# Mutational analysis of a minibinder against a bacterial nucleotide triphosphatase

The starting design was a helical minibinder of 70 residues, modelled against a probable inosine/xanthosine triphosphatase from bacteria. All structures were generated by computation, and the effects on binding were predicted from those interfaces rather than measured.

Target sequence: MSEDSVRVAVGSANPNKLDAVKRAFQSFNGFNNLSFVSVASPSGVSDQPVGYEETLSGADNRAQGAYGGSGYGVGLESGLVPVAGTETGYMNLTACVIYDGQRFHRGVGPAFELPGEVCRMVVDGGCELDEAVHRAGLSDSRRIGYAEGIIGLLSNGAVTRADYMVPAVTMALVALAASAKGEAHA

Starting binder sequence: MELTEKDKAAIAAWLKANGYDDWSVLEDFIENGTGVSDAFANELMRLSQALGYSSYEEFLELVKNYIRSQ

Co-folded model of the target and the binder:
Amino acid sequence: MSEDSVRVAVGSANPNKLDAVKRAFQSFNGFNNLSFVSVASPSGVSDQPVGYEETLSGADNRAQGAYGGSGYGVGLESGLVPVAGTETGYMNLTACVIYDGQRFHRGVGPAFELPGEVCRMVVDGGCELDEAVHRAGLSDSRRIGYAEGIIGLLSNGAVTRADYMVPAVTMALVALAASAKGEAHA
Amino acid sequence: MELTEKDKAAIAAWLKANGYDDWSVLEDFIENGTGVSDAFANELMRLSQALGYSSYEEFLELVKNYIRSQ
Repeated sequence: MSEDSVRVAVGSANPNKLDAVKRAFQSFNGFNNLSFVSVASPSGVSDQPVGYEETLSGADNRAQGAYGGSGYGVGLESGLVPVAGTETGYMNLTACVIYDGQRFHRGVGPAFELPGEVCRMVVDGGCELDEAVHRAGLSDSRRIGYAEGIIGLLSNGAVTRADYMVPAVTMALVALAASAKGEAHA
Repeated sequence: MELTEKDKAAIAAWLKANGYDDWSVLEDFIENGTGVSDAFANELMRLSQALGYSSYEEFLELVKNYIRSQ
């Protein structure tokens, strides 16, 4: 008997990314009988993407690499993007891409500005985010992880990893839903 | 079910090759999804497959149980 579930493959072995994708898909109307799996899928870009293009390319690669011939491949990539009018010139955000075997559906989540010293170390100094946070004295651990971990630190727990990442997936789901409506009317 | 001695040795060697002197990084990662890059997490998944685990989630649970028993 064939499995009827729709496969959602997340292009990361990070349980936080899998959890964010599960929450977003299960809360979004129009999906039934989903199954979720992690797939190791390299970004093909820097570990600290800078700019929308590199960040979205990383998410694209992860989504496409996770796609298994049916259902969806999902990629999440955090990066620093230029934002005019900010103190540092950059904001950190998470990009999400959903690949359905034909088209890429993209969304970006909420953005926040890193502390200035941290941003300079990352952008100008080539420092990885968790090391920059440690050197700036914001964390006792060099293992703070991705930007989604730093948002919990900076907000004193007011913004969780899920609060930060789930909206990126939801925005990509909005793009997917919009594409499906266009096809139905065509 | 428990990690074998072979599995424990392989994981310890892999951690050391990645610059970690103990297993605490895996505890942080498994419990909270923090403290490591995606590249590290992807390599951990590949290690689980090389050790013969068909379920990454089962492998992570065994690692967690071992850490807690120490």

The binder sat across a stretch of the target where a loop runs into a helix, from Ala13 to Lys17. In binder helix 2, Phe29 rested against target Asn14 and Pro15, and Asn32 made a backbone hydrogen bond to target Asn16. Binder Val25 and Asp28 met target Arg143, through packing and a salt bridge respectively. In the following binder loop, Gly33 made a backbone hydrogen bond to target Asn14, and Thr34 lay against target Arg161.

In binder helix 3, Asp38 formed salt bridges with target Lys17 and Arg62, Ala41 touched target Ala13, and Asn42 touched target Ala40. Binder Met45 covered a patch formed by target Ala13, Ser38, Val39 and Ala40. From helix 4, binder Tyr56 leaned on target Ala13 and hydrogen-bonded to its backbone.

All mutations were in the binder. Each mutant was made from and compared with the current lead, the best design up to that point.

## Gly35→Asn + Asp38→Ile

Against the starting design, Gly35→Asn + Asp38→Ile was predicted to bind far worse. The mutant could not be placed reliably on the target, so its contacts were unknown. Isoleucine removed the charge that had paired with target Lys17 and Arg62, a plausible cause of the decline. Binder Gly35 had only grazed target Arg143, but replacing a loop glycine can strain the backbone, and the two effects could not be separated.

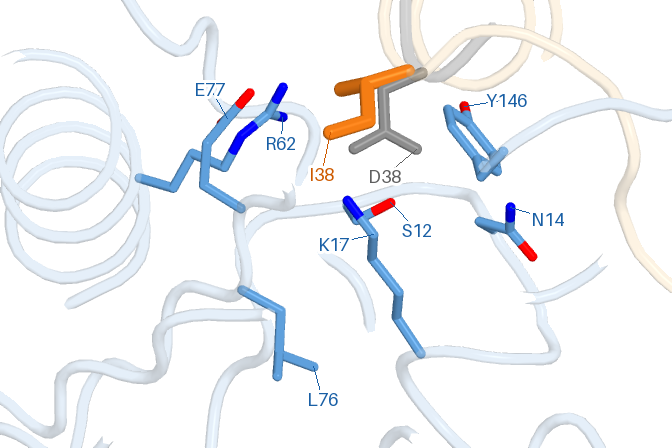
Asp38→Ile laid onto the earlier design's pose near target Lys17 and Arg62, with the old side chain gray, the new one orange and target residues blue. These views use one predicted model apiece and draw its polar contacts as dashes; some don't hold up in repeat predictions, and the text doesn't count them.

## Asn32→Tyr + Asp38→Glu

The Asn32→Tyr + Asp38→Glu mutant outperformed the starting design in predicted binding and became the current lead. Binder Glu38 kept the salt bridges to target Lys17 and Arg62 and added a hydrogen bond to target Ser12, probably helped by its extra methylene. Binder Tyr32 retained the backbone hydrogen bond to target Asn16, gained another to target Arg161 and settled against target Ala147. Both mutations extended existing interactions, and either could have supplied the gain.

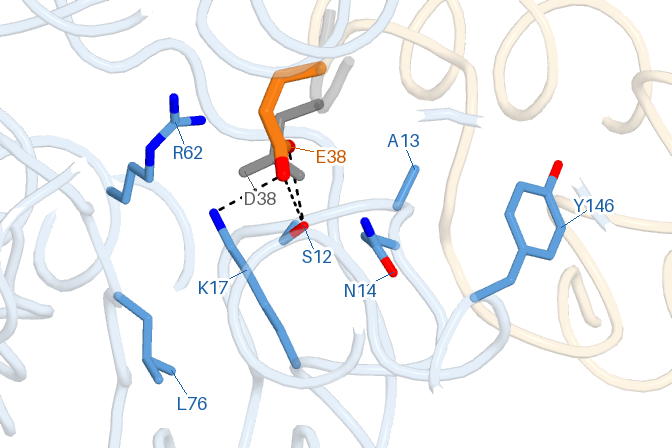
Asp38→Glu among target Ser12, Lys17 and Arg62.

## Met45→Asp + Glu57→Leu

As a variant of the current lead, Met45→Asp + Glu57→Leu was computed to be a far weaker binder. No dependable bound arrangement emerged. In the lead, binder Met45 covered the uncharged patch around target Ala13 and Val39, where a carboxylate would probably be costly to bury. Binder Glu57 lay against target Leu18 and hydrogen-bonded to the backbone and side chain of target Ser38, bonds that a leucine side chain cannot make.

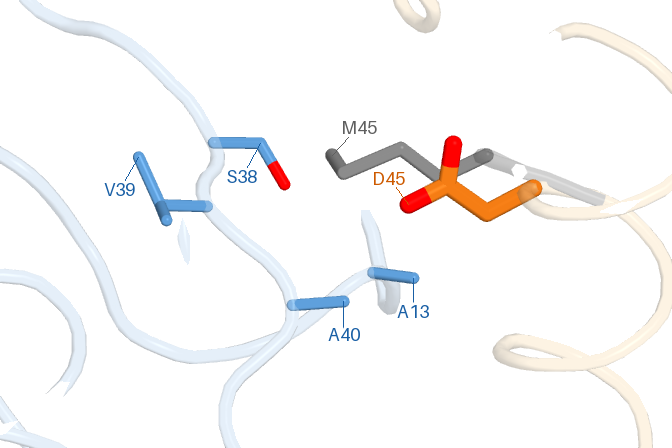
Met45→Asp beside target Ala13, Ser38, Val39 and Ala40.

## Tyr56→Phe

Tyr56→Phe merited attention because removing a single hydroxyl impaired predicted binding. The ring still rested on target Ala13, but the hydrogen bond to that residue's backbone disappeared, as did the packing against target Ser38. Neighbouring binder Glu57 also lost its contacts with target Leu18 and Ser38. The hydroxyl thus appeared to help hold this part of helix 4 in position, and tyrosine was retained.

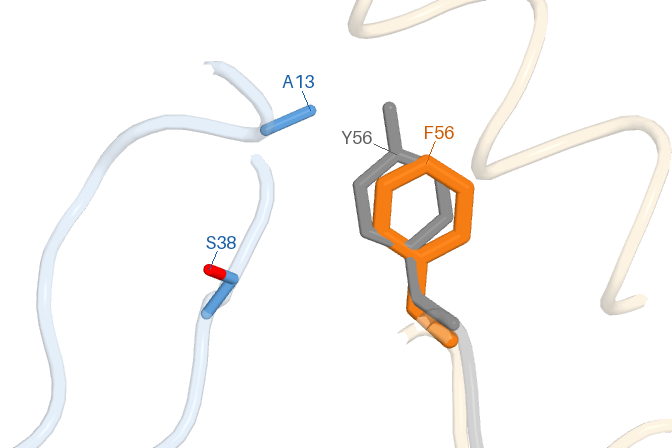
Tyr56→Phe next to target Ala13 and Ser38.

## Met45→Leu + Arg46→Leu

Compared with the current lead, Met45→Leu + Arg46→Leu was predicted to bind better, and both mutations were carried forward. Binder Leu45 covered target Ala13, Ser38 and Val39 but no longer reached Ala40. That target residue was taken up by binder Leu46, where arginine had made no consistent contact. Binder Glu57 meanwhile exchanged its hydrogen bonds to target Ser38 for a salt bridge with target Lys22. Sharing the patch between adjacent leucines may have improved the fit, although neither mutation was tested alone.

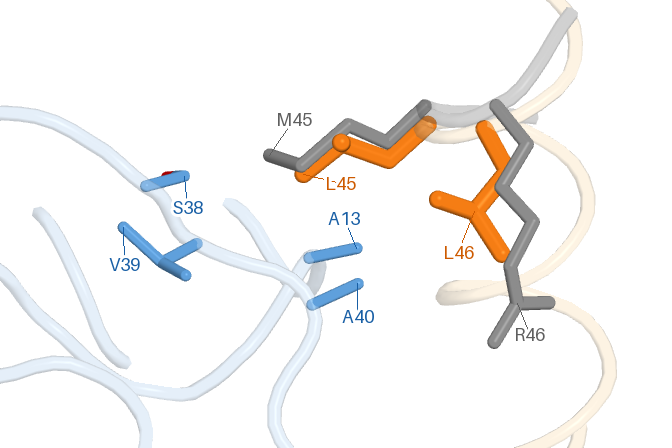
Met45→Leu + Arg46→Leu with target Ala13, Ser38, Val39 and Ala40.

## Glu38→Leu + Asn42→His

The Glu38→Leu + Asn42→His mutant fell far short of the current lead in modelled binding. Its position on the target was uncertain. Leucine could preserve neither the hydrogen bond to target Ser12 nor the salt bridge to target Lys17, and histidine added bulk where binder Asn42 had met target Ala40. Together with the earlier isoleucine mutant, this suggested a need for an acid at position 38, though each case included a second mutation.

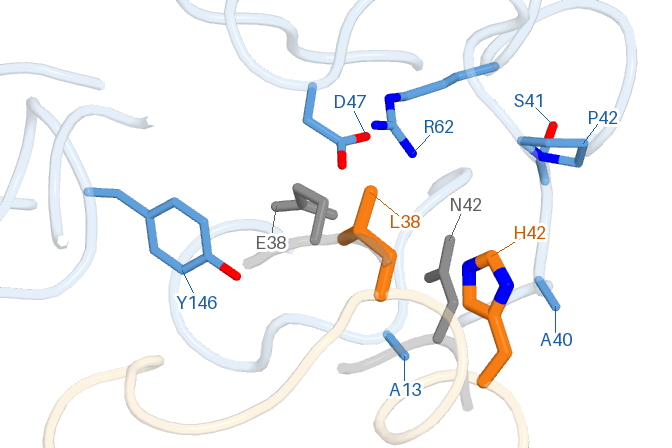
Glu38→Leu + Asn42→His near target Ala13, Ala40 and Arg62.

## Ile30→Arg + Gly33→Ser

Ile30→Arg + Gly33→Ser was expected to be a much weaker binder than the current lead. Whereas binder Ile30 had only brushed target Pro15, arginine lay against it and formed a salt bridge with target Asp19, but also approached the positive charge of target Lys22. Binder Ser33 hydrogen-bonded to target Asn14 in place of glycine's backbone bond. Binder Phe29 lost contact with target Asn14, while binder Asn42 gained a hydrogen bond to the backbone of target Ala13. Charge repulsion or a disturbed loop may have outweighed the new interactions.

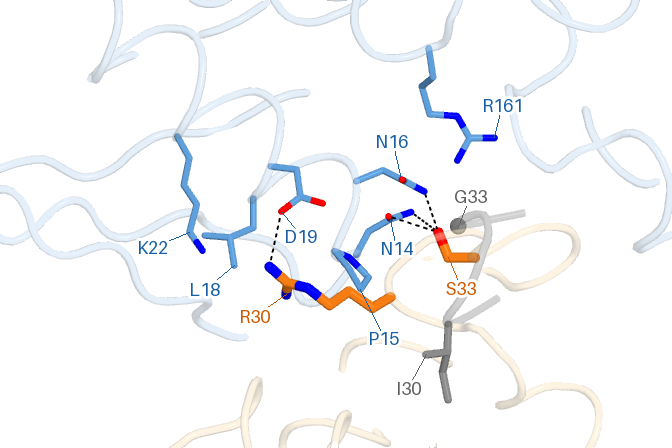
Ile30→Arg + Gly33→Ser alongside target Asn14, Pro15, Asp19 and Lys22.

## Phe29→His + Tyr56→Phe

Phe29→His + Tyr56→Phe was of interest because it severely impaired predicted binding. The modelling gave no trustworthy complex. Loss of the tyrosine hydroxyl had already been unfavorable alone, and the larger decline here suggested that the smaller, more polar histidine was a poor substitute for phenylalanine against target Asn14 and Pro15.

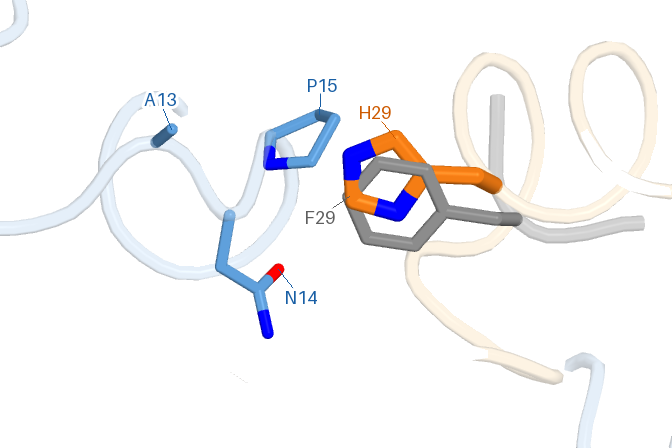
Phe29→His beside target Ala13, Asn14 and Pro15.

## Gly33→Ser + Leu45→Phe

Set against the current lead, Gly33→Ser + Leu45→Phe was computed to bind far worse. The mutant had no well-defined placement, so any explanation rested on the lead's contacts. Serine may have disturbed the backbone hydrogen bond to target Asn14, and phenylalanine may have been too bulky for the surface at target Ala13, Ser38 and Val39. Serine at position 33 had again accompanied a large decline, again with a partner mutation.

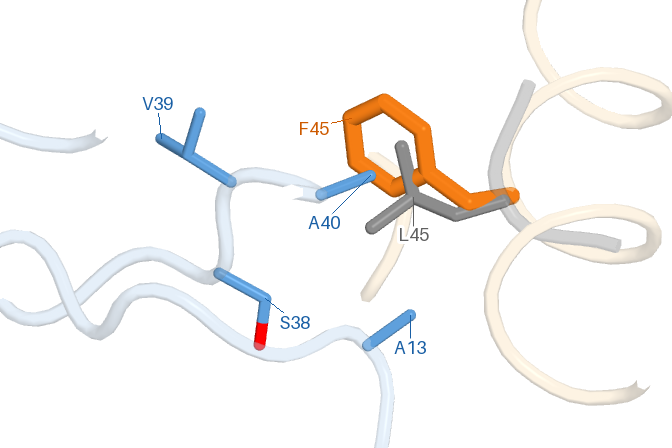
Leu45→Phe facing target Ala13, Ser38, Val39 and Ala40.

## Phe40→Asp

The Phe40→Asp mutant far outperformed the current lead in predicted binding and replaced it. Neither side chain at this helix 3 position made a persistent contact with the target, so the contacts did not explain the gain. Added negative charge might have complemented the basic target residues near binder Glu38 from a distance, or the mutation might have altered the binder's own packing, but both ideas remained conjecture.

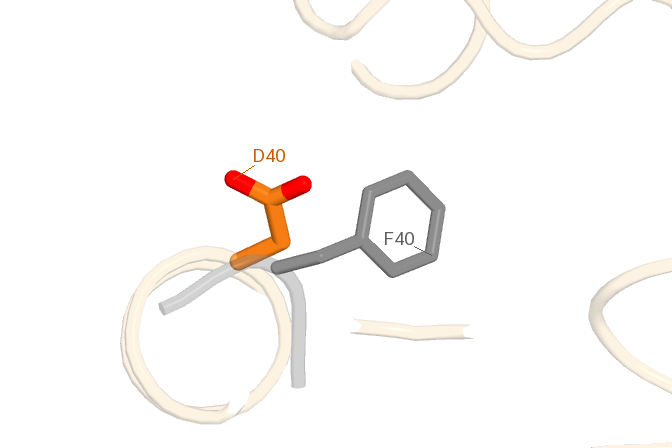
Phe40→Asp in the binder, with no target residue close enough to be drawn.

## Phe29→Ala + Leu45→Ile

As a variant of the new lead, Phe29→Ala + Leu45→Ile was predicted to be a far weaker binder. No reliable binding geometry was found. Alanine removed the ring that had covered target Asn14 and Pro15. Isoleucine preserved hydrophobicity at position 45, but it branches closer to the backbone and may have fitted the patch around target Val39 less well. The share of each mutation was unresolved.

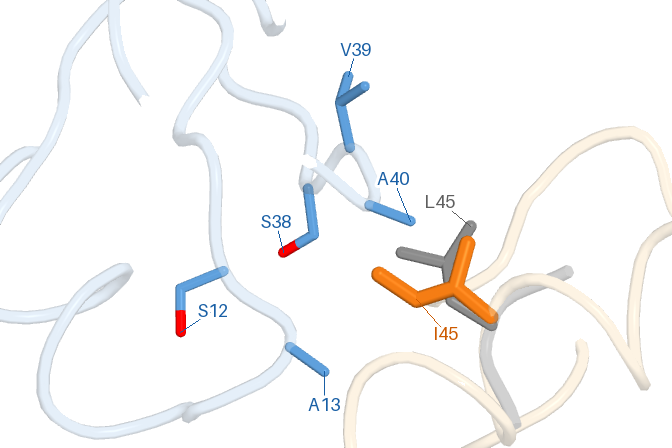
Leu45→Ile near target Ala13, Ser38, Val39 and Ala40.

## Asp28→Pro + Ile30→Met

Asp28→Pro + Ile30→Met deserved a look because it left predicted binding about the same. Binder Asp28 had scarcely reached target Tyr146, whereas proline sat against target Ala147. Binder Met30, like isoleucine, only skimmed target Pro15. Binder Tyr32 gained contact with target Glu148, and binder Thr34 touched target Ala147 and hydrogen-bonded to its backbone. These extra contacts brought no clear net benefit, and the current lead was kept.

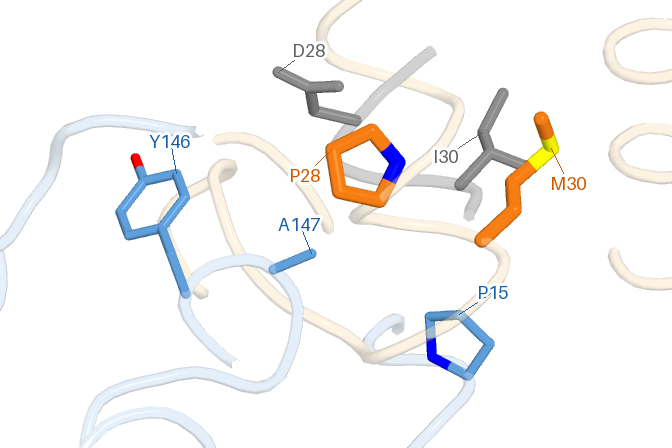
Asp28→Pro + Ile30→Met with target Pro15, Tyr146 and Ala147.

## Phe29→Met

Relative to the current lead, Phe29→Met was modelled to bind far worse. Methionine kept the contact with target Pro15 but not with Asn14. Binder Glu38 also ceased to lie against target Arg62, although binder Asn42 gained a hydrogen bond to the backbone of target Ala13. This single mutation implied that hydrophobicity alone was insufficient at position 29, and that the broad, rigid ring mattered.

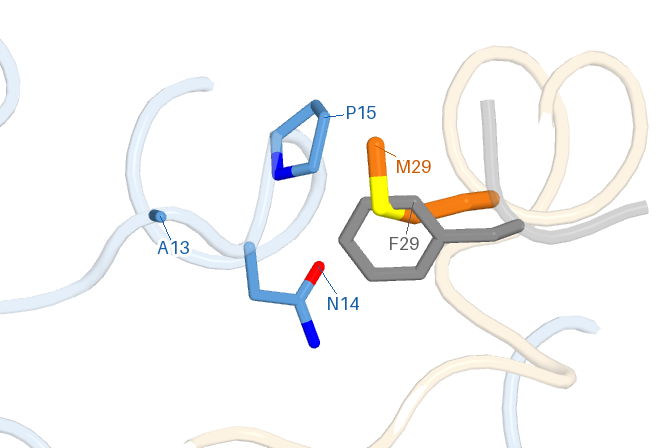
Phe29→Met next to target Ala13, Asn14 and Pro15.

## Phe29→Asn

The Phe29→Asn mutant greatly underperformed the current lead in computed binding. The small polar side chain made only glancing contact with target Pro15. Binder Gly33 lost its backbone hydrogen bond to target Asn14, and binder Tyr56 lost its bond to the backbone of target Ala13, which binder Asn42 now engaged. The phenyl ring therefore seemed to support the surrounding hydrogen bonds as well as providing its own packing.

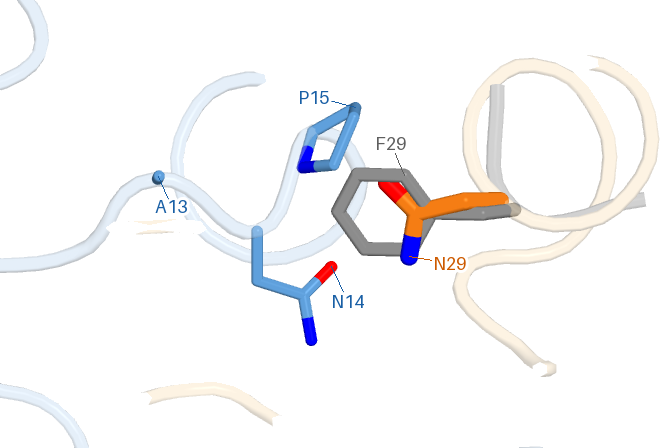
Phe29→Asn alongside target Ala13, Asn14 and Pro15.

## Leu45→Gly

Leu45→Gly was predicted to make the current lead a much weaker binder. Leucine's packing against target Ala13, Ser38 and Val39 gave way to marginal contact with target Ala13 and Ala40, and binder Glu38 no longer rested against target Arg62. Removing the side chain probably left the patch uncovered, and glycine may also have destabilized helix 3.

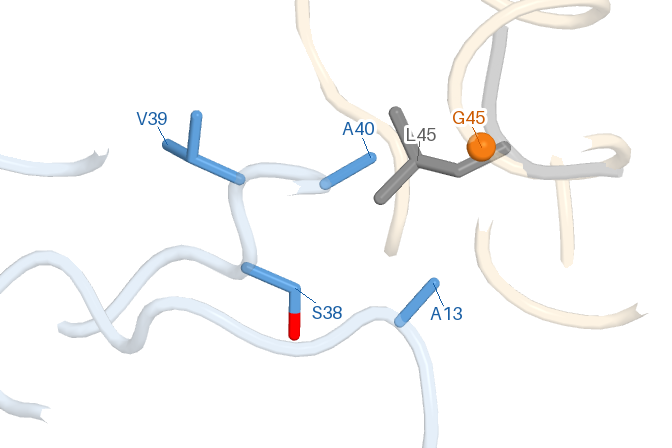
Leu45→Gly beside target Ala13, Ser38, Val39 and Ala40.

## The final design and the target's preferences

The best design overall carried Asn32→Tyr + Asp38→Glu + Phe40→Asp + Met45→Leu + Arg46→Leu. It was predicted to bind far better than the starting design, and its interface was modelled with confidence.

Final binder sequence: MELTEKDKAAIAAWLKANGYDDWSVLEDFIEYGTGVSEADANELLLLSQALGYSSYEEFLELVKNYIRSQ

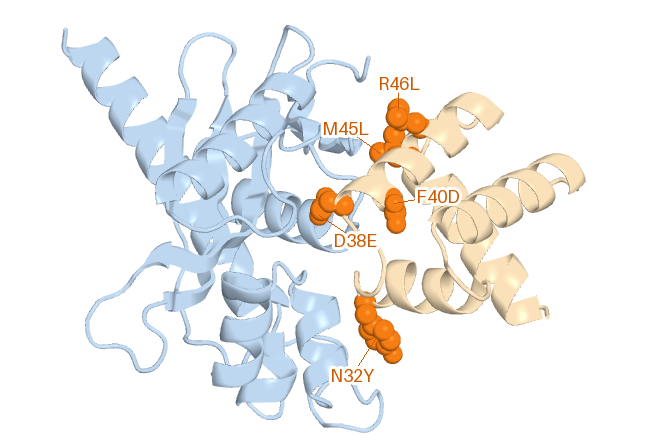
The whole final complex, with the target pale blue, the binder pale orange and the side chains that differ from the start as orange spheres.

The predictions favored a binder that closely enclosed the target segment from Ser12 to Lys17. Single mutations gave the firmest support to a phenyl ring at binder position 29 against target Asn14 and Pro15, a tyrosine at 56 bonded to the backbone of target Ala13, and a side chain such as leucine at 45 over target Ala13, Ser38 and Val39. Aspartate was also strongly favored over phenylalanine at binder position 40, despite making no steady contact.

Paired mutations pointed less directly to glutamate at binder position 38, facing target Ser12, Lys17 and Arg62, and to glycine at 33, tyrosine at 32 and leucine at 46. Glutamate remained at binder position 57, paired with target Lys22. The predictions disfavored every tested replacement of binder Phe29, loss of the hydroxyl at 56 and removal of the side chain at 45. With less certainty about the cause, they also disfavored designs with a hydrophobic residue at 38, serine at 33, arginine at 30, or aspartate, phenylalanine or isoleucine at 45.